# Mutating a minibinder against a Pariacacavirus DUF6378 protein

Target, a DUF6378 domain-containing protein from Pariacacavirus, or possibly one domain of it: MEHIVSVPEGATHYHKEARLYYRDAIGGLEFFDPAGNKKWLLSTAPPSVLKECVRIAFTVSASDEVTAVSILTAGIGHIGDRASERDTDAERSMATTVKAFNAMYGTELTETQGWMFMVFLKASRAKGGDFRLDDYEDMASYSALAGECHAKVHQ

Starting binder, a 91-residue miniprotein: MSLLEQLREAYDAAGGNPDAYFSVDDDGGQRIRIPFPDFSLSDEEILANFRASARDHLFFAKDPEKARAKLAELERAYVRFVEEERRRRGR

This is the structural model for those sequences.
Amino acid sequence: MEHIVSVPEGATHYHKEARLYYRDAIGGLEFFDPAGNKKWLLSTAPPSVLKECVRIAFTVSASDEVTAVSILTAGIGHIGDRASERDTDAERSMATTVKAFNAMYGTELTETQGWMFMVFLKASRAKGGDFRLDDYEDMASYSALAGECHAKVHQ
Amino acid sequence: MSLLEQLREAYDAAGGNPDAYFSVDDDGGQRIRIPFPDFSLSDEEILANFRASARDHLFFAKDPEKARAKLAELERAYVRFVEEERRRRGR
Repeated sequence: MEHIVSVPEGATHYHKEARLYYRDAIGGLEFFDPAGNKKWLLSTAPPSVLKECVRIAFTVSASDEVTAVSILTAGIGHIGDRASERDTDAERSMATTVKAFNAMYGTELTETQGWMFMVFLKASRAKGGDFRLDDYEDMASYSALAGECHAKVHQ
Repeated sequence: MSLLEQLREAYDAAGGNPDAYFSVDDDGGQRIRIPFPDFSLSDEEILANFRASARDHLFFAKDPEKARAKLAELERAYVRFVEEERRRRGR
């Protein structure tokens, strides 16, 4: 009987040629070798490795339906993908954007308000058009980033 | 300083933390990162973790020939380090 190798929990990408799973973690990009150590370890691969990978759809493995859990899971992936595609973290990107906006328009938007603006943008698009799953996935991501940003101010 | 000495110094500086990593240049401008040995595991498992990290590094190395040579040297040092540390802990 052939041994079926399951996708390790938390994997976001699979590199077919290397036969390695990848995920973004707080400490950096991690890999999992299903034929080897069966443990998530820190990767030294360059961030561009994810462009060569097949993106793993997070499934609640018993169901193909869209669920709150699947949307939240995808939102986690979007935060990770955004970080791995850039040299700066997403918080710095919004900070720079809000500073530029304030300088141009004479406003005093906060970084938290910048993330909340993106939530409202996605909500407006979701109301005004055909169903687009990524609008809700993005709202989840931006809401989490807004919350993280707001919490840091209260520290 | 030899790789064995570097590995020993870094391991002791990390307090023997098996969740920490040893880092060294692959001579091609990239940093190798391998986990310190987790001595709660068998030597076979410890070496499997090293080899998985080496494979990950080597597969994407900009200069594979230099990276391979460095990883081979590092493996020899790593094996010796595990043997020495087992002796120190077992006796």

The target site is largely strand and loop. It combines nonpolar side chains (L20, F31, L41, L42), hydroxyl groups (Y22, S43, T44), accessible backbone and the acidic D33. The binder meets it with two strands and its second helix. All structures here are models, and each stated effect on binding comes from calculation rather than experiment. Every design is made from, and compared with, the current lead, initially the starting binder.

Design 1. Y21H with D56G gives a predicted loss. In the lead, Y21 on binder strand 1 rests against target L42 and hydrogen-bonds to its backbone. D56, on helix 2, bonds to target Y22, S43 and the T44 backbone while touching F31. The mutant cannot be placed reliably, so its contacts are unknown, but glycine has no side chain to sustain that network.

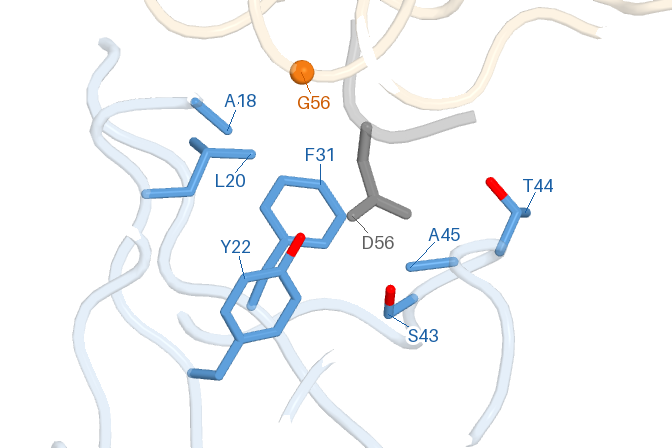
D56G near target Y22, F31, S43 and T44, with the old side chain gray, the new one orange and target residues blue. Only one of the repeated predictions is pictured each time, with dashes for its possible hydrogen bonds; the text follows the consensus of the predictions, so the two can differ.

Design 2. A54E, R55K and D56N, all on helix 2, leave predicted affinity about the same. Position 54 makes no lasting contact either way. K55 reproduces the arginine's salt bridge to target D33, its bond to the A18 backbone and its contact with L20. N56 still bonds to target Y22 and S43, and gains L20 contact but gives up the T44 backbone bond; binder F60 loses touch with Y22. The conservative replacements seem tolerated, but the lead stays.

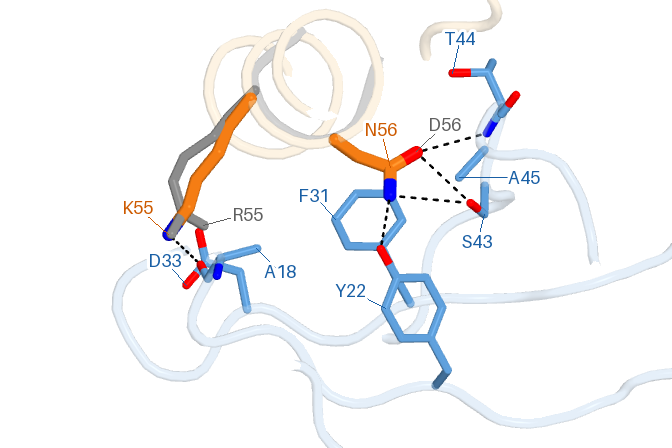
D56N and R55K with target A18, Y22, D33, S43 and T44.

Design 3. Predicted affinity falls with Y21W, P35M and R55E, and no dependable binding mode emerges. Tryptophan enlarges the ring beside target L42, while methionine replaces the rigid strand 2 proline that lies against L41. Glutamate turns a salt bridge with target D33 into a possible repulsion. Any of these could contribute.

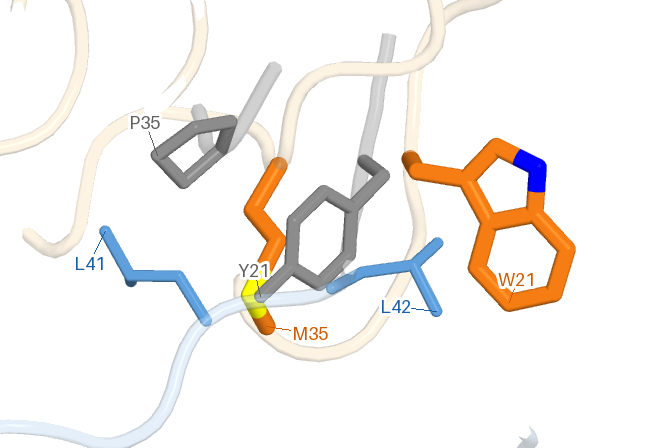
Y21W and P35M beside target L41 and L42.

Design 4. The combination I32A, R33P and F59M is predicted to destabilize the complex. On binder strand 2, I32 only grazes target T44, whereas R33 lies along L42 and T44 and bonds to the S43 backbone. F59, on helix 2, covers target H15, E17 and A18. The mutant's placement is uncertain; proline may distort the strand, and methionine lacks the ring's flat surface.

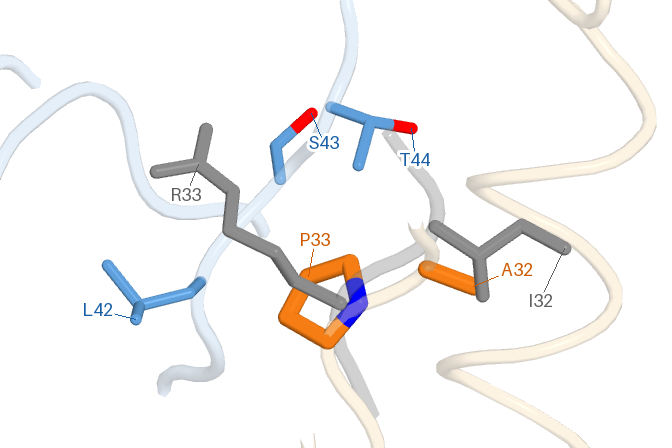
R33P and I32A near target L42, S43 and T44.

Design 5. Y21V and R55E bring a predicted loss, with no trustworthy model of the complex. Valine has neither the reach nor the hydroxyl of the tyrosine at target L42. The charge reversal facing target D33 recurs, again accompanied by a mutation at 21, so the two effects cannot be separated.

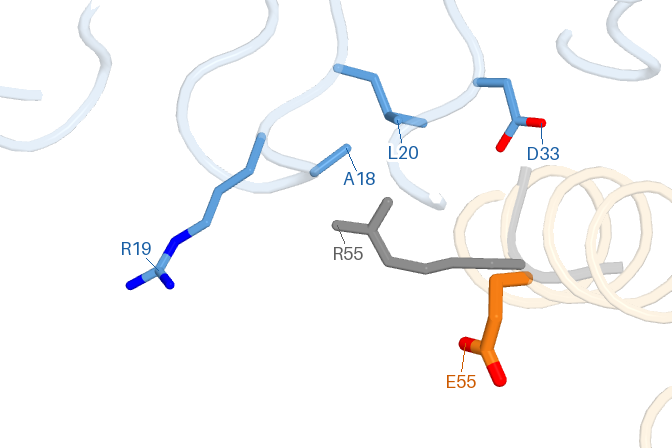
R55E with target A18, R19, L20 and D33.

Design 6. With R33Y, A52M and D56V, predicted affinity is lower. A52, on helix 2, sets its methyl group against target F31, where methionine may be too large. Valine cannot replace the aspartate's side-chain bonds to target Y22 and S43, and tyrosine puts a stiff ring where arginine lay along L42 and T44. Without a reliable arrangement of the partners, these remain inferences.

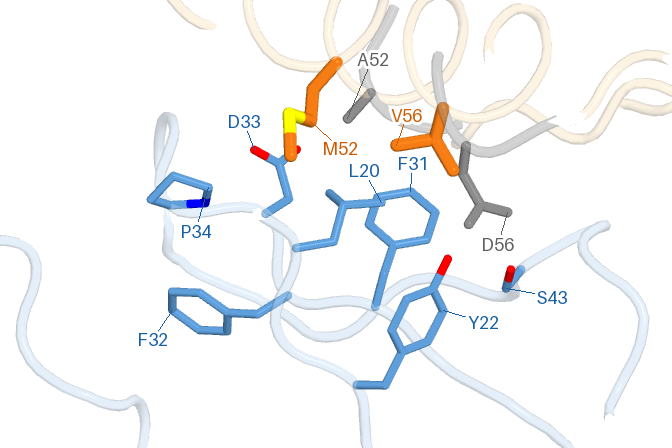
D56V and A52M around target Y22, F31 and S43.

Design 7. Y21F plus F60N is predicted to weaken binding and yields no convincing complex. The first mutation removes only a hydroxyl near target L42. The second puts a small polar amide on helix 2, where a ring contacted target H15, Y22, A45 and V49. Lost nonpolar packing is plausible, though the hydroxyl may matter too.

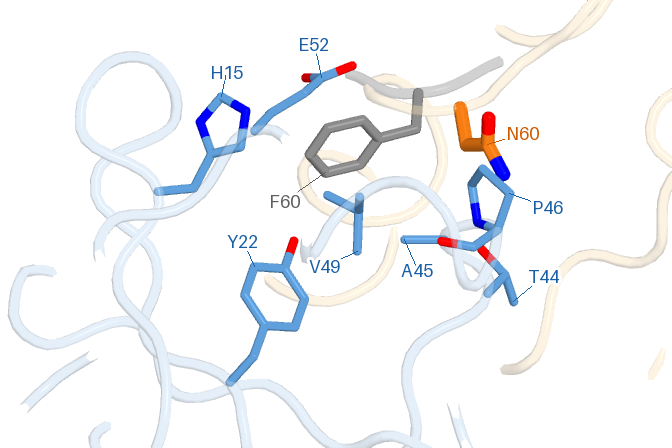
F60N, overlaid on the lead's pose, among target H15, Y22, A45 and V49.

Design 8. A predicted loss follows N49K, R55Y and H57Q on helix 2. N49 only brushes target N37, K39 and L41, and lysine would bring like charge toward K39. Tyrosine cannot form the salt bridge with target D33, and glutamine may not reproduce the histidine's hydrogen bond to T44. The model is too uncertain to distinguish these possibilities.

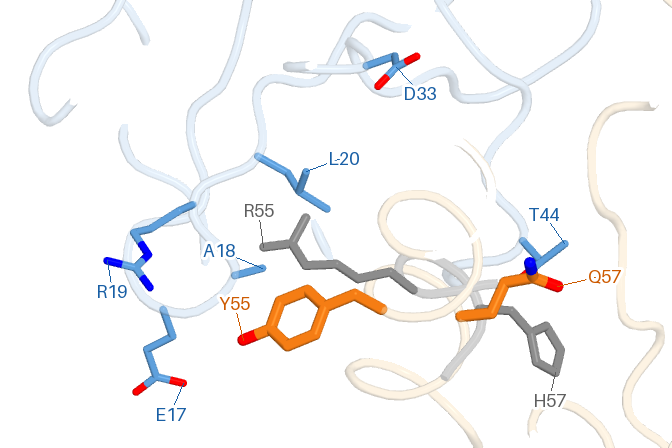
R55Y and H57Q with target A18, L20, D33 and T44.

Design 9. R31I, A52I and F59K lower predicted affinity, leaving the binder's position unresolved. R31, on strand 2, has only a marginal contact with target T44. The other mutations alter firmer contacts: branched isoleucine may crowd target F31, and lysine replaces the aromatic face over H15, E17 and A18.

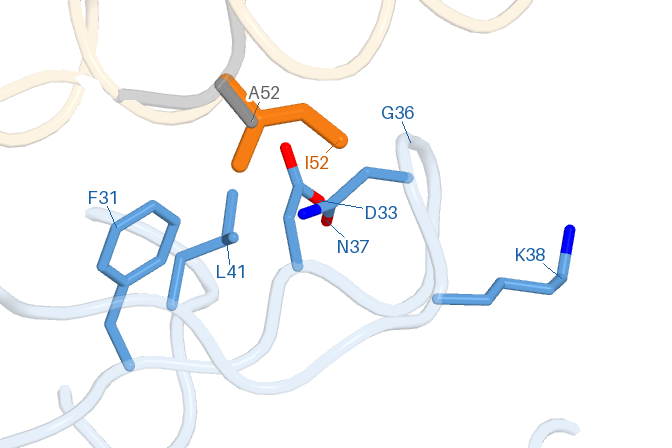
A52I, superimposed on the lead's pose, near target F31, D33 and L41.

Design 10. R33Y, N49S and S53E are together predicted to destabilize the complex, and no credible orientation is found. Tyrosine again displaces the arginine that bonds to the target's S43 backbone, while serine shortens a peripheral side chain near N37. S53, on helix 2, skims target F31 and L41, nonpolar neighbours that may accommodate a carboxylate poorly.

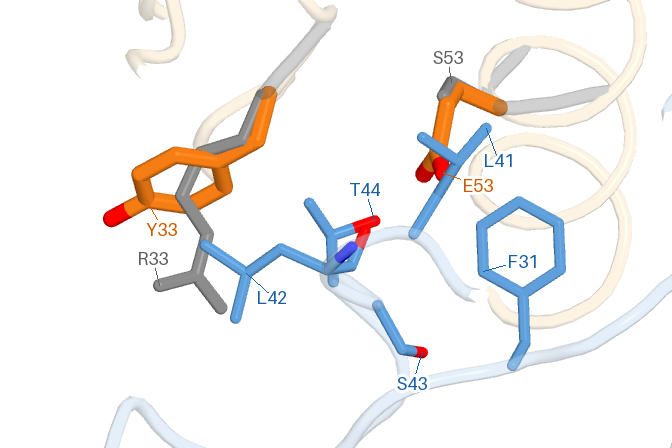
R33Y and S53E, overlaid on the lead's pose, with target F31, L41, L42 and T44.

Design 11. For Y21I with R55L, predicted affinity falls. Both replacements are nonpolar and could in principle still pack against target L42 and L20, respectively. Neither side chain can form hydrogen bonds, however, and leucine offers target D33 no countercharge. That may explain why the mutant finds no well-defined place on the target.

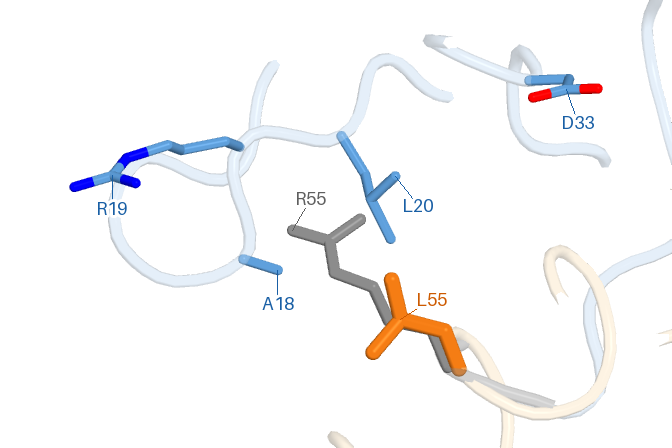
R55L beside target A18, L20 and D33.

Design 12. Y11K and R33P produce a predicted loss, and the docking is unreliable. Y11, on helix 1, has no persistent target contact, so any effect there is probably indirect. Proline again removes the long side chain beside target L42 and T44, along with a backbone NH in strand 2. Either mutation could disturb the binder's own fold.

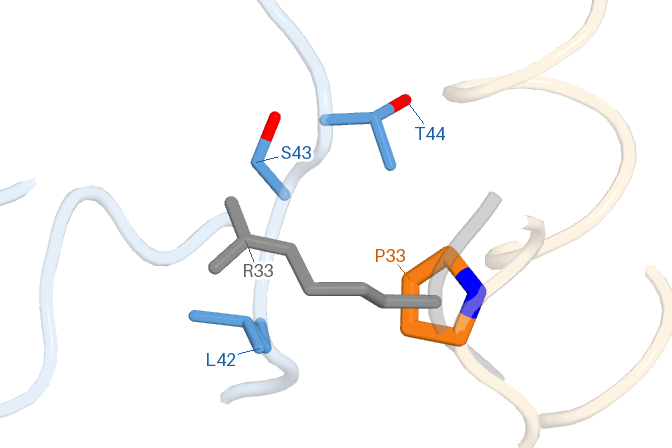
R33P near target L42, S43 and T44.

Design 13. Predicted affinity is lower with A52E, D56N and F60M, for which no secure binding mode appears. Because N56 was tolerated in design 2, suspicion falls on its companions. Glutamate adds bulk and charge against target F31, and methionine replaces the ring reaching H15, Y22, A45 and V49.

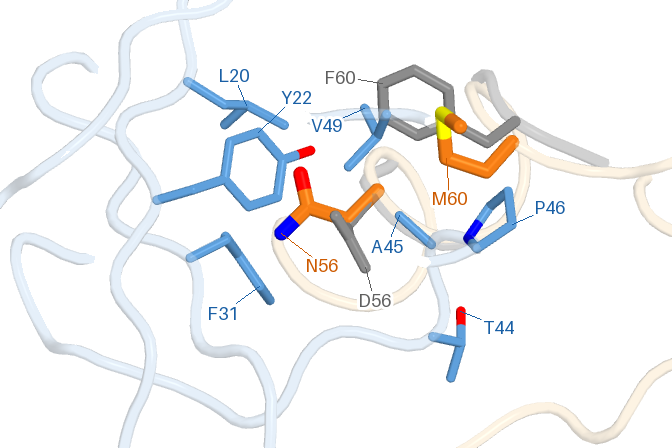
F60M and D56N, superimposed on the lead's pose, with target Y22, F31, A45 and V49.

Design 14. R33I with A52E is predicted to weaken the complex. Isoleucine generally suits strands, but is shorter and more branched than the arginine along target L42 and T44. Glutamate again confronts target F31. The geometry is undetermined, although every enlargement of A52 so far accompanies a predicted loss, consistent with a tight fit.

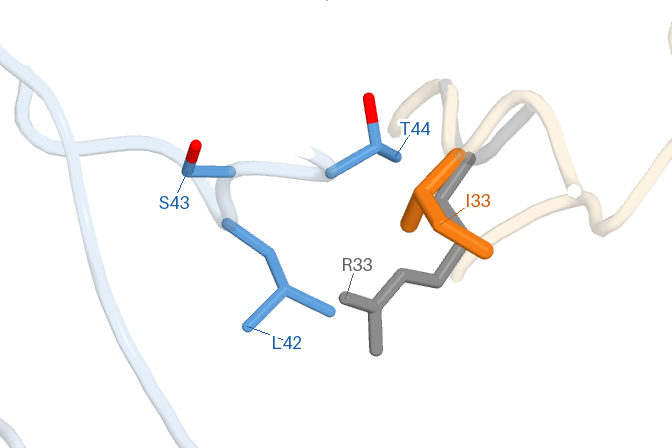
R33I, overlaid on the lead's pose, beside target L42, S43 and T44.

Design 15. D25P and D56E give a large predicted gain. Position 25, on strand 1, has no sustained target contact before or after. E56 keeps the aspartate's bonds to target Y22, S43 and the T44 backbone, and adds bonds to the T44 side chain and A45 backbone. It also packs against L20 as well as F31 and S43, while binder F60 loses its Y22 contact. The extra methylene probably lets the carboxylate reach more donors, though an indirect contribution from proline cannot be excluded. This becomes the current lead.

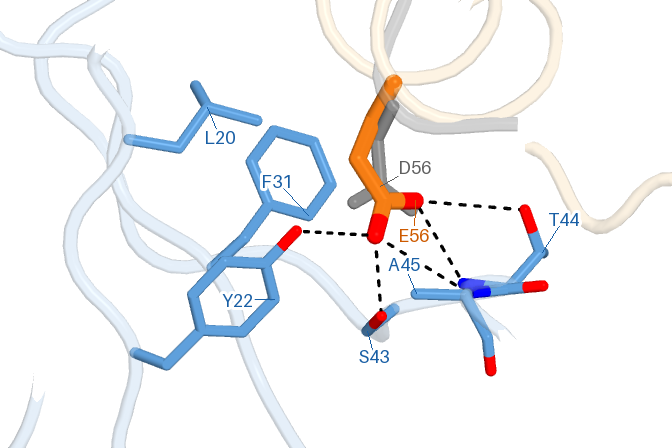
D56E among target L20, Y22, F31, S43, T44 and A45.

Design 16. Predicted affinity rises with A20G, R33E and A48G. Binder loop position 20 remains without a steady contact, and position 48 on helix 2 still only grazes target N37. E33 lies against target L42 and T44 just as R33 does in the current lead, so positive charge appears unnecessary there. The backbone of binder E45 gains a hydrogen bond to target N37. These contacts do not reveal which mutation is responsible, and all three are kept.

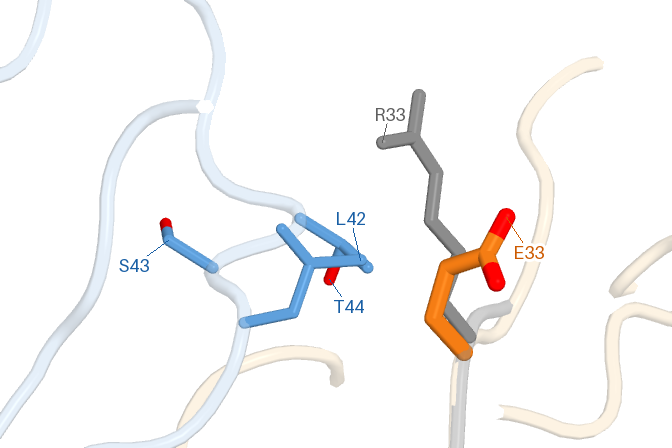
R33E with target L42, S43 and T44.

Design 16 is the best overall. It carries A20G, D25P, R33E, A48G and D56E, has a confidently modelled interface, and shows a large predicted gain over the start.

Final binder: MSLLEQLREAYDAAGGNPDGYFSVPDDGGQRIEIPFPDFSLSDEEILGNFRASAREHLFFAKDPEKARAKLAELERAYVRFVEEERRRRGR

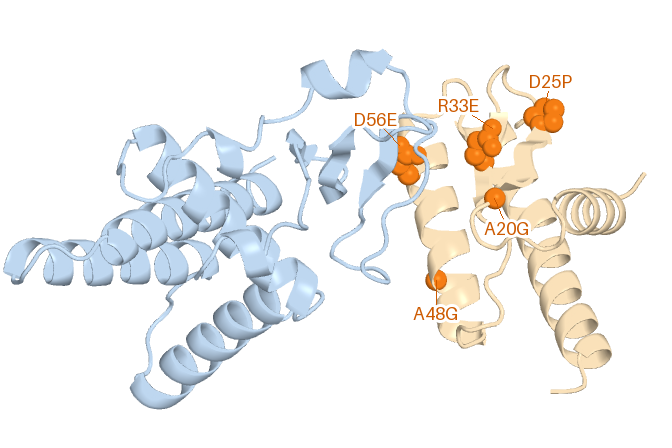
The final complex, with the target pale blue, the binder pale orange and side chains that differ from the start as orange spheres.

The predictions favor a binder centred on glutamate at 56, bonding to target Y22, S43, T44 and A45 while packing against L20 and F31. Around it, they favor a positive side chain at 55 for target D33, a small residue at 52 against F31, histidine at 57 for T44, and phenylalanines at 59 and 60 over the surface from H15 to V49. On the strands, Y21 and P35 cover target L41 and L42, and position 33 accepts a long, flexible side chain of either charge. Binder N49 and the E45 backbone add hydrogen bonds to target N37.

Mutations to avoid are those that enlarge 52, remove the charge at 55 or the polar group at 56, replace Y21, F59 or F60, or put proline, tyrosine or isoleucine at 33. Each was tried only alongside other mutations, so these cautions describe patterns in the predictions rather than isolated effects.